# Redesigning a minibinder for the LIN28B cold-shock domain

The target is the cold-shock domain of human protein lin-28 homolog B (LIN28B).

Target sequence: RGTGHCKWFNVRMGFGFISMINREGSPLDIPVDVFVHQSKLFMEGFRSLKEGEPVEFTFKKSSKGLESIRVTGP

Starting binder: SREELERARREFVRLVRRLRDEGLDEEVVERLVALFLRFLPEEEREGMAEKLREAIRKIAVEGIAFDALIESYRRLVEAAQ

Backbone model:
């Protein structure tokens, strides 16, 4: 329920962050960083993200932060 | 060595649990970063160090992703054995 792009992702560590720029169809004034783990990447082939790669994703609110639940490409 | 890798993995887990239970601690953050960096090629270390500090601080402050950190390090240790 958000869209944005990969801020950074490291394949050795298997995690990174997405910069969310649209939430629930509305643009955000300030981008929000959302944690992403390799296990939540739902795509064919090698599961990774490149810096700047556009993404669509769902997320959950956990305490005071957001974690991705399912990340796909556009 | 295997013994050193196992000690590092146990220390990593203890430190992550400490962040989870006690909150943000910059000394713990730096120690966790150092434990990660030893598994990166030299040319990647400087660039990743700041990203890791920011990531671990965010994880501690927001109370998210502690299990993912532990799993990430476990995989690194396994790959090095």
């Amino acid at each position: 329920r958000g869209t944005g792009h990969c801020k950074w992702f490291n394949v050795r560590m298997g995690f990174g962050f997405i910069s969310m720029i649209n939430r629930e169809g509305s643009p955000l004034d300030i981008p929000v960083d959302v944690f992403v783990h390799q296990s939540k990447l739902f795509m064919e082939g090698f599961r990774s993200l490149k810096e700047g790669e556009p993404v669509e994703f769902t997320f959950k609110k956990s305490s005071k932060g957001l974690e991705s639940i399912r990340v796909t490409g556009p | 060595s295997r013994e050193e890798l196992e000690r590092a993995r146990r220390e990593f887990v203890r430190l992550v649990r400490r962040l989870r239970d006690e909150g943000l601690d910059e000394e713990v953050v730096e120690r966790l970063v150092a434990l990660f960096l030893r598994f990166l090629p030299e040319e990647e270390r400087e660039g990743m160090a700041e990203k890791l500090r920011e990531a671990i601080r965010k994880i501690a402050v927001e109370g998210i992703a502690f299990d993912a950190l532990i799993e990430s390090y476990r995989r690194l240790v396994e790959a090095a054995q």

All structures and changes in binding described here are computed predictions, and none has been checked by experiment.

## 1. Alanine 55 to glycine

Swapping alanine 55 to glycine in helix 3 raises computed binding, and this variant becomes the current lead. The alanine rests on target Trp8 and Phe17, whereas glycine only grazes Phe17. Binder Ile59 now reaches target Phe35, so losing the methyl may let the helix settle better on the aromatic surface, even though binder Lys58 comes near the like charge of target Lys7.

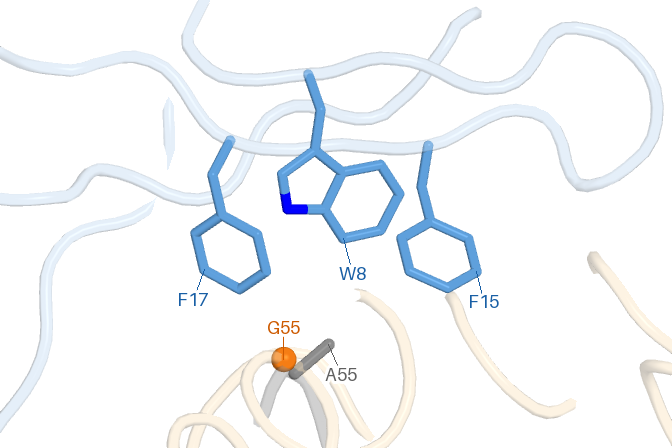
Alanine 55 to glycine, with the old side chain in gray, the new residue in orange, and target Trp8, Phe15 and Phe17 in blue. The close-ups each come from a single predicted structure, whose polar contacts are dashed; the description keeps to bonds found in a majority of the models.

## 2. Alanine 60 to valine, valine 61 to glutamate

With alanine 60 to valine and valine 61 to glutamate, both in helix 3, computed binding goes down. Before and after, position 60 has no lasting target contact and position 61 just brushes target Lys64. Binder Glu54 loses its salt bridge to target Lys7, which may contribute, but neither swap can be singled out.

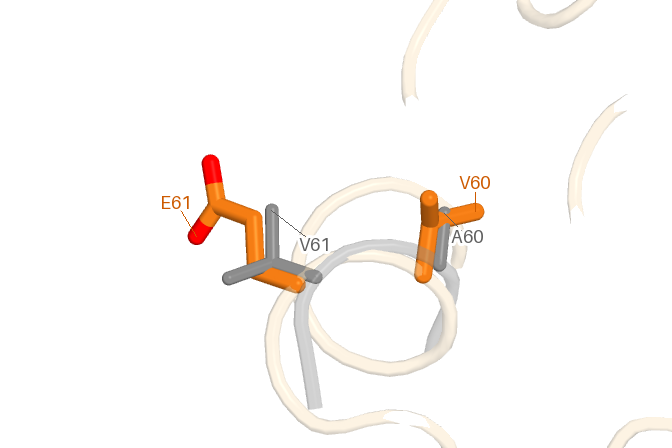
Alanine 60 to valine and valine 61 to glutamate, with no target residue near enough to draw.

## 3. Phenylalanine 39 to lysine

Changing phenylalanine 39 to lysine in helix 2 leaves computed binding about level, so the current lead stays. The ring only skims target Arg12, and lysine finds no regular partner. Some packing shifts elsewhere, but this side chain appears to contribute little.

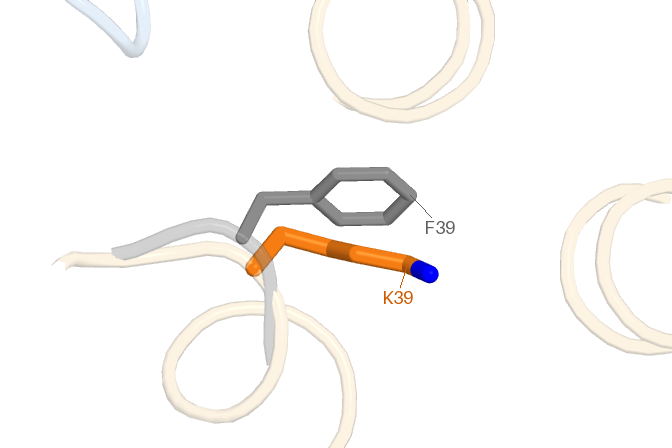
Phenylalanine 39 to lysine, with no target residue within drawing range.

## 4. Proline 41 to glutamate, isoleucine 59 to methionine

Combining proline 41 to glutamate with isoleucine 59 to methionine makes the design far less likely to bind, by the model. In the current lead, the loop proline lies against target Arg12 and the helix 3 isoleucine against target Phe35. The variant cannot be placed reliably on the target, so its contacts offer no explanation.

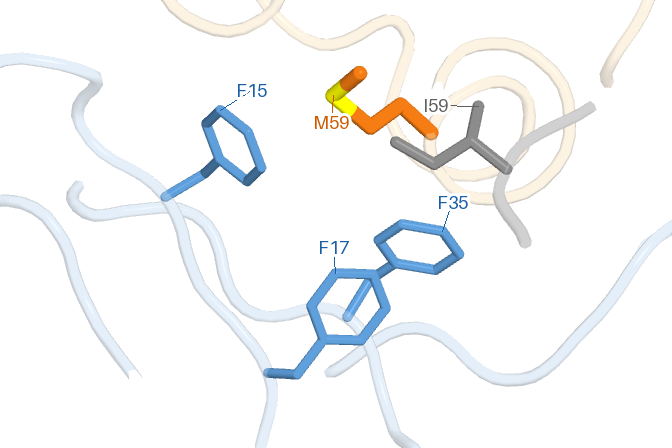
Isoleucine 59 to methionine, with target Phe15, Phe17 and Phe35.

## 5. Leucine 76 to tyrosine

In helix 4, leucine 76 to tyrosine has little predicted effect on binding and is not kept. Tyrosine retains the leucine's contact with target Arg12 and adds target Met13. Losses elsewhere may offset this, including the backbone hydrogen bond between binder Glu62 and target Lys64.

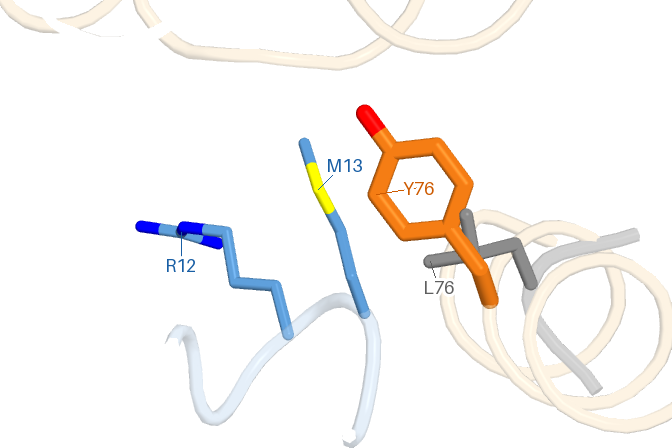
Leucine 76 to tyrosine, beside target Arg12 and Met13.

## 6. Phenylalanine 36 to glutamine, leucine 69 to glycine

Together, phenylalanine 36 to glutamine in helix 2 and leucine 69 to glycine in helix 4 are predicted to destabilize the complex severely. Both original side chains cover target Phe15, and the phenylalanine also meets target Met13. No trustworthy arrangement emerges for the variant. Stripping this hydrophobic patch is a plausible cause, and glycine may also loosen the helix.

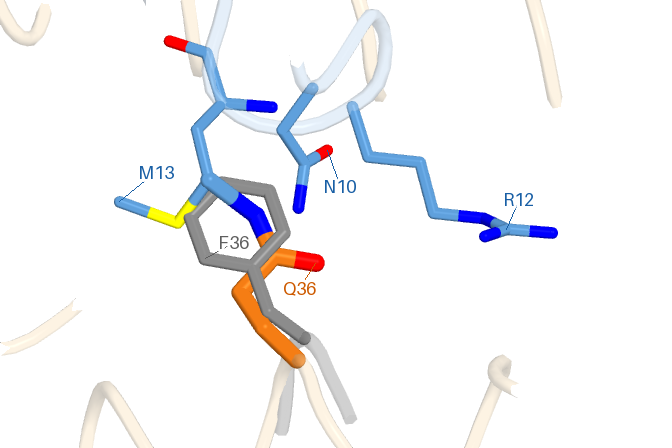
Phenylalanine 36 to glutamine, with the old binder overlaid on the new pose, near target Asn10, Arg12 and Met13.

## 7. Proline 41 to glutamine

The loop swap proline 41 to glutamine is about as likely to bind as the current lead, by the model, and is set aside. Target Arg12 loses its packing with binder positions 40 and 41 and its salt bridge to binder Glu44. It gains a hydrogen bond to the backbone of binder Phe39, which may compensate.

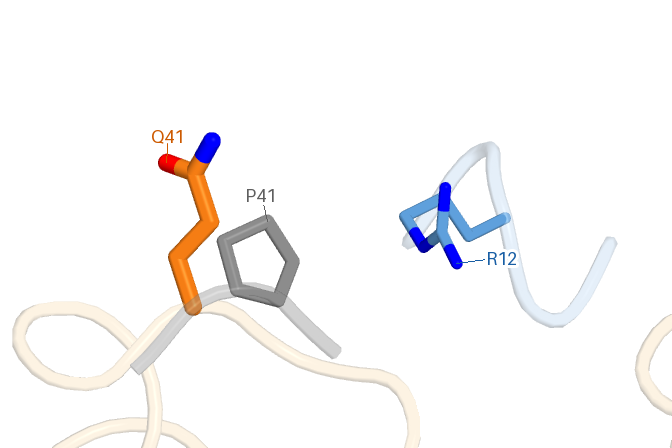
Proline 41 to glutamine, next to target Arg12.

## 8. Isoleucine 64 to arginine

Computed binding falls with isoleucine 64 to arginine, in the loop before helix 4. Isoleucine lies across target Ser62, Gly65 and Glu67, while arginine shifts to Gly65 and Leu66. Binder Glu62 loses its backbone bond to target Lys64, and binder Ile59 leaves target Phe35. A compact, branched side chain seems to hold this region in place better.

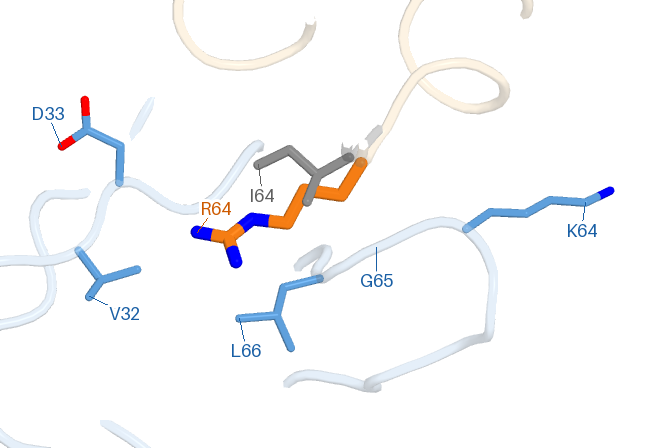
Isoleucine 64 to arginine, with the old binder overlaid on the new pose, among target Val32, Asp33, Lys64, Gly65 and Leu66.

## 9. Glutamate 62 to glutamine

At the end of helix 3, glutamate 62 to glutamine is predicted to destabilize the complex. Glutamine keeps the backbone bond to target Lys64 and the packing on Lys64 and Gly65, although binder Ile64 slips off target Ser62. Since the two side chains are nearly the same shape, the likely cost is losing a negative charge near the target lysine.

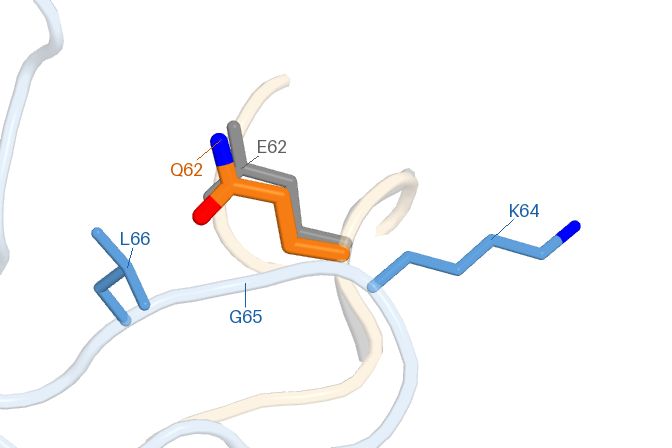
Glutamate 62 to glutamine, with target Lys64, Gly65 and Leu66.

## 10. Leucine 69 to phenylalanine

Swapping leucine 69 to phenylalanine in helix 4 lowers computed binding slightly. Either residue sits against target Phe15, but with the ring present binder Ser72 no longer does, and binder Glu44 loses its salt bridge to target Arg12. The extra bulk may nudge neighbors out of place.

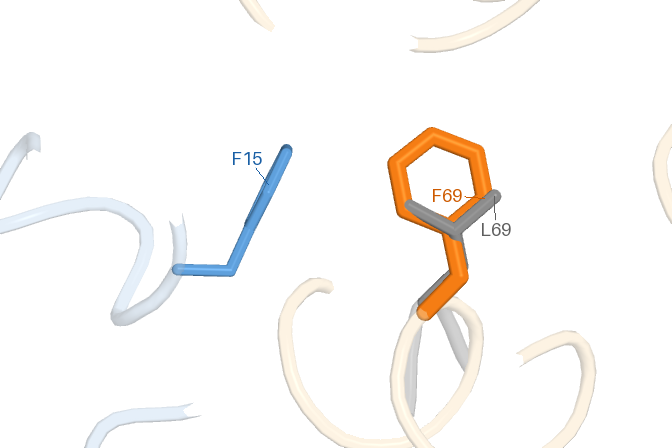
Leucine 69 to phenylalanine, against target Phe15.

## 11. Arginine 75 to aspartate

Changing arginine 75 to aspartate in helix 4 makes the design more likely to bind, by the model, and it joins Gly55 in the current lead. The arginine has only glancing contact with target His37 and Gln38, and aspartate has no persistent contact, so direct interactions do not explain the gain. A more negative binder may suit a site bearing several basic residues.

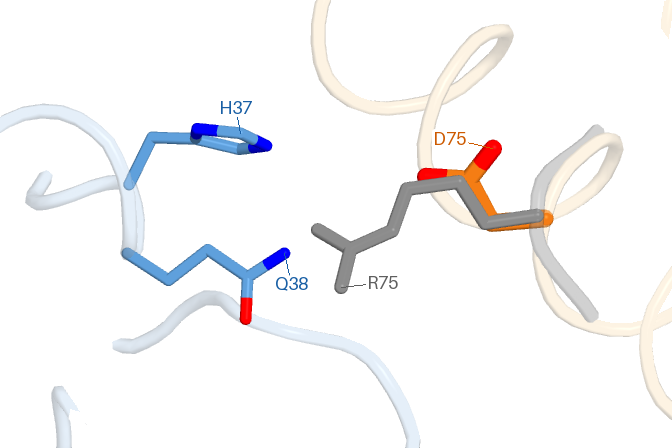
Arginine 75 to aspartate, near target His37 and Gln38.

## 12. Leucine 76 to tryptophan

With leucine 76 to tryptophan, computed binding drops sharply. Like tyrosine, tryptophan reaches from helix 4 to target Met13 as well as Arg12. Here, though, binder Met48 comes off target Trp8, and a salt bridge between binder Lys51 and target Glu51 breaks. The larger indole may exceed the room available and disturb the seating of helix 3.

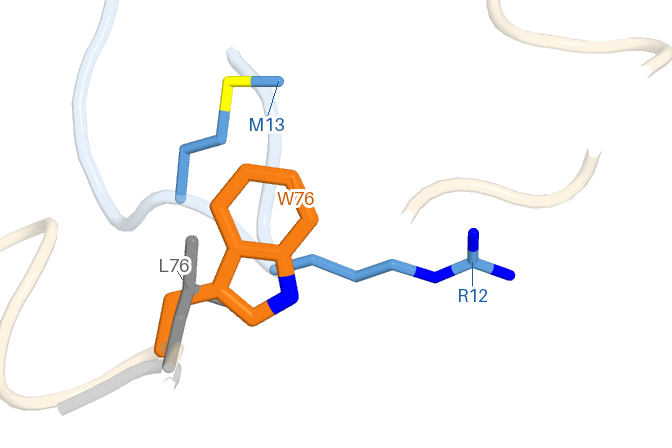
Leucine 76 to tryptophan, beside target Arg12 and Met13.

## 13. Glutamate 3 to arginine, alanine 49 to leucine

Pairing glutamate 3 to arginine in helix 1 with alanine 49 to leucine in helix 3 is predicted to stabilize the complex slightly, and both enter the current lead. Neither position engages the target before or after, and binder Met48 loses contact with target Met13. The contacts do not account for the gain or assign it to either swap.

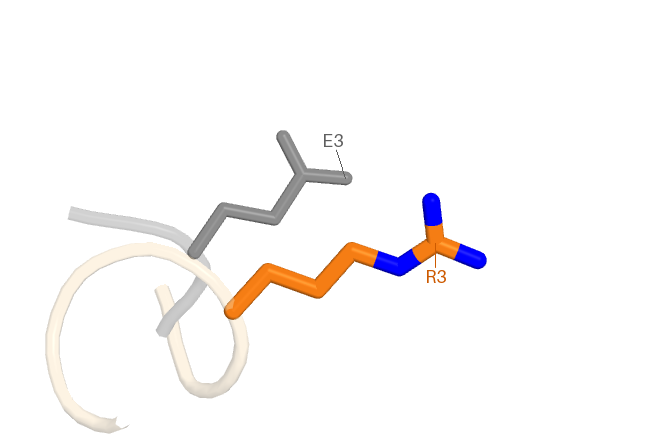
Glutamate 3 to arginine, with no target residue close enough to show.

## 14. Isoleucine 59 to phenylalanine, glutamate 62 to aspartate

The helix 3 variant with isoleucine 59 to phenylalanine and glutamate 62 to aspartate is much less likely to bind, by the model. Phenylalanine extends the isoleucine's contact with target Phe35 to Phe15 and Phe17, and aspartate adds a backbone bond to target Gly65. However, salt bridges are lost from binder Lys51 to target Glu51 and from binder Lys58 to target Asp33. Added local contact need not mean a better overall fit.

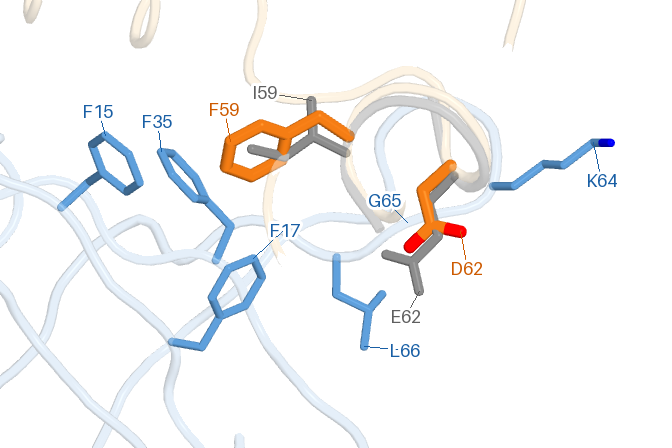
Isoleucine 59 to phenylalanine and glutamate 62 to aspartate, with target Phe15, Phe17, Phe35 and Lys64 through Leu66.

## 15. Glutamate 62 to aspartate

Alone, glutamate 62 to aspartate leaves computed binding essentially unchanged, and the current lead keeps glutamate. Aspartate preserves the charge and the contacts with target Ser63 through Gly65, again adding a backbone bond to Gly65. The bridge from binder Lys58 to target Asp33 breaks here too, at no evident net cost. The previous drop therefore points to Phe59, alone or in combination, perhaps through crowding.

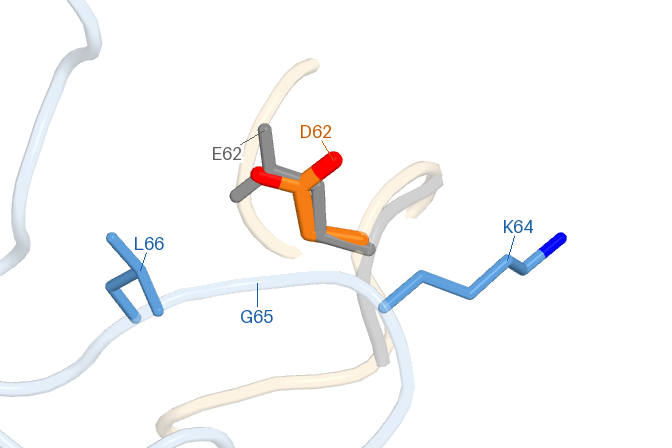
Glutamate 62 to aspartate, with target Lys64, Gly65 and Leu66.

## 16. Lysine 58 to arginine, glutamate 62 to tyrosine

In helix 3, lysine 58 to arginine plus glutamate 62 to tyrosine sends computed binding far down. Arginine reproduces the lysine's contacts with target Phe17 and Asp33. Tyrosine stays on target Lys64 and Gly65 but gives up the hydrogen bond to target Ser63 and the negative charge. That makes position 62 the likelier cause, though neither swap is tested alone.

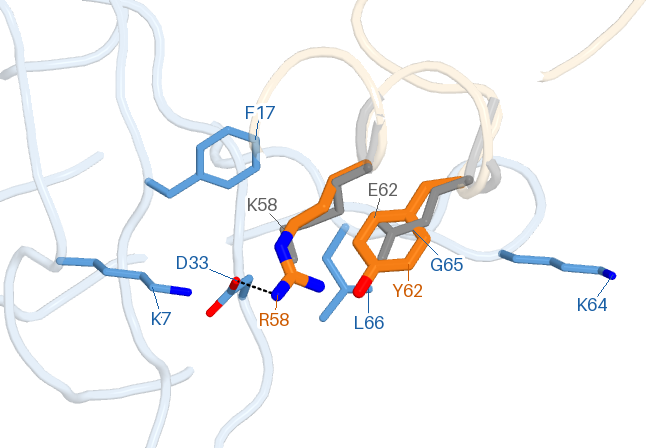
Lysine 58 to arginine and glutamate 62 to tyrosine, with target Lys7, Phe17, Asp33 and Lys64 through Leu66.

## 17. Glutamate 62 to glutamine

Repeated on the current lead, glutamate 62 to glutamine again lowers computed binding. The backbone bond to target Lys64 survives, but the bond to target Ser63 goes, and binder Ile64 lifts off target Ser62 and Glu67. With aspartate tolerated and glutamine twice penalized, charge appears to matter more here than length.

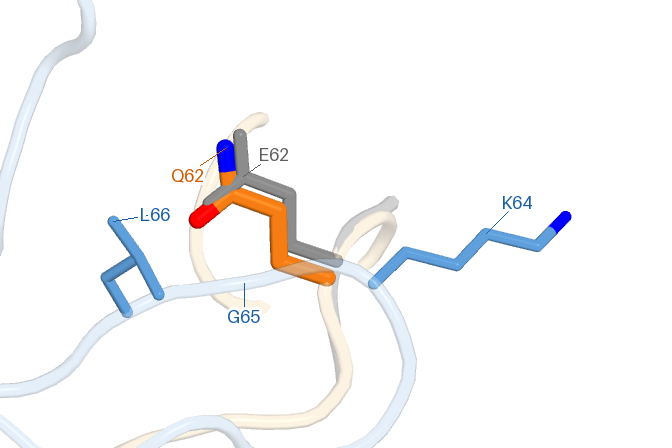
Glutamate 62 to glutamine, alongside target Lys64, Gly65 and Leu66.

## 18. Glycine 55 to tyrosine, glutamate 62 to asparagine

Glycine 55 to tyrosine with glutamate 62 to asparagine, both in helix 3, is predicted to destabilize the complex greatly. The variant has no dependable placement from which to read contacts. Tyrosine probably crowds target Phe17, where even alanine fares worse than glycine, and asparagine removes the charge near target Lys64. Either could contribute.

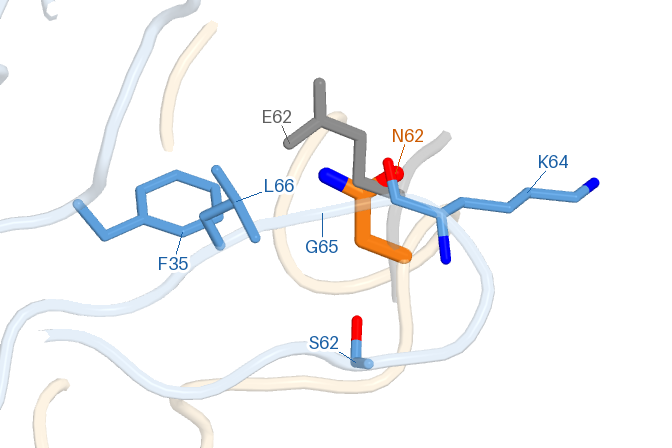
Glutamate 62 to asparagine, with target Phe35, Ser62, Lys64, Gly65 and Leu66.

## The final design and what the target favors

The best design overall is variant 13: SRRELERARREFVRLVRRLRDEGLDEEVVERLVALFLRFLPEEEREGMLEKLREGIRKIAVEGIAFDALIESYRDLVEAAQ

It carries glutamate 3 to arginine, alanine 49 to leucine, alanine 55 to glycine and arginine 75 to aspartate. By the model it is far more likely to bind than the start, with moderate confidence in the interface.

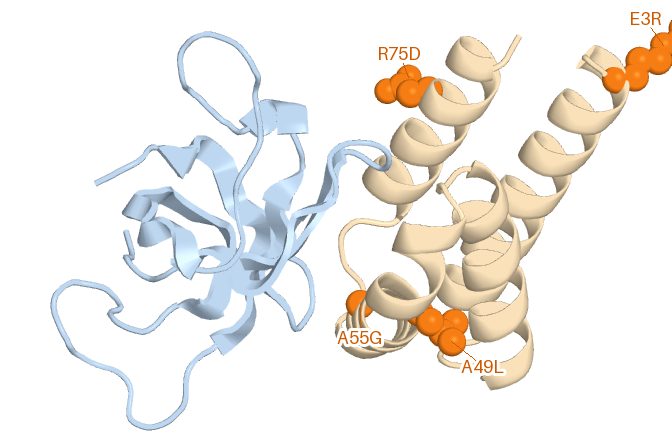
The final complex, with the target in pale blue, the binder in pale orange and the side chains that differ from the start as orange spheres.

The predictions favor close-fitting hydrophobic cover for the target's exposed rings: binder Phe36 and Leu69 on target Phe15, binder Met48 on target Trp8, and binder Ile59, Ala65 and Ala68 on target Phe35. Along target Ser62 through Glu67, they favor an acidic residue at binder position 62 and isoleucine over arginine at 64. They also prefer glycine at binder position 55 and aspartate over arginine at 75. Salt bridges from binder Glu44, Lys51 and Lys58 round out the modelled interface, while binder positions 39 and 41 can accept a polar swap.

The predictions argue against neutralizing binder position 62, removing the hydrophobic side chains at 36 and 69 together, or placing tryptophan at 76. Extra bulk is mildly disfavored at 69 and probably best avoided at 55 and 59, although the large residues there appear only in paired swaps.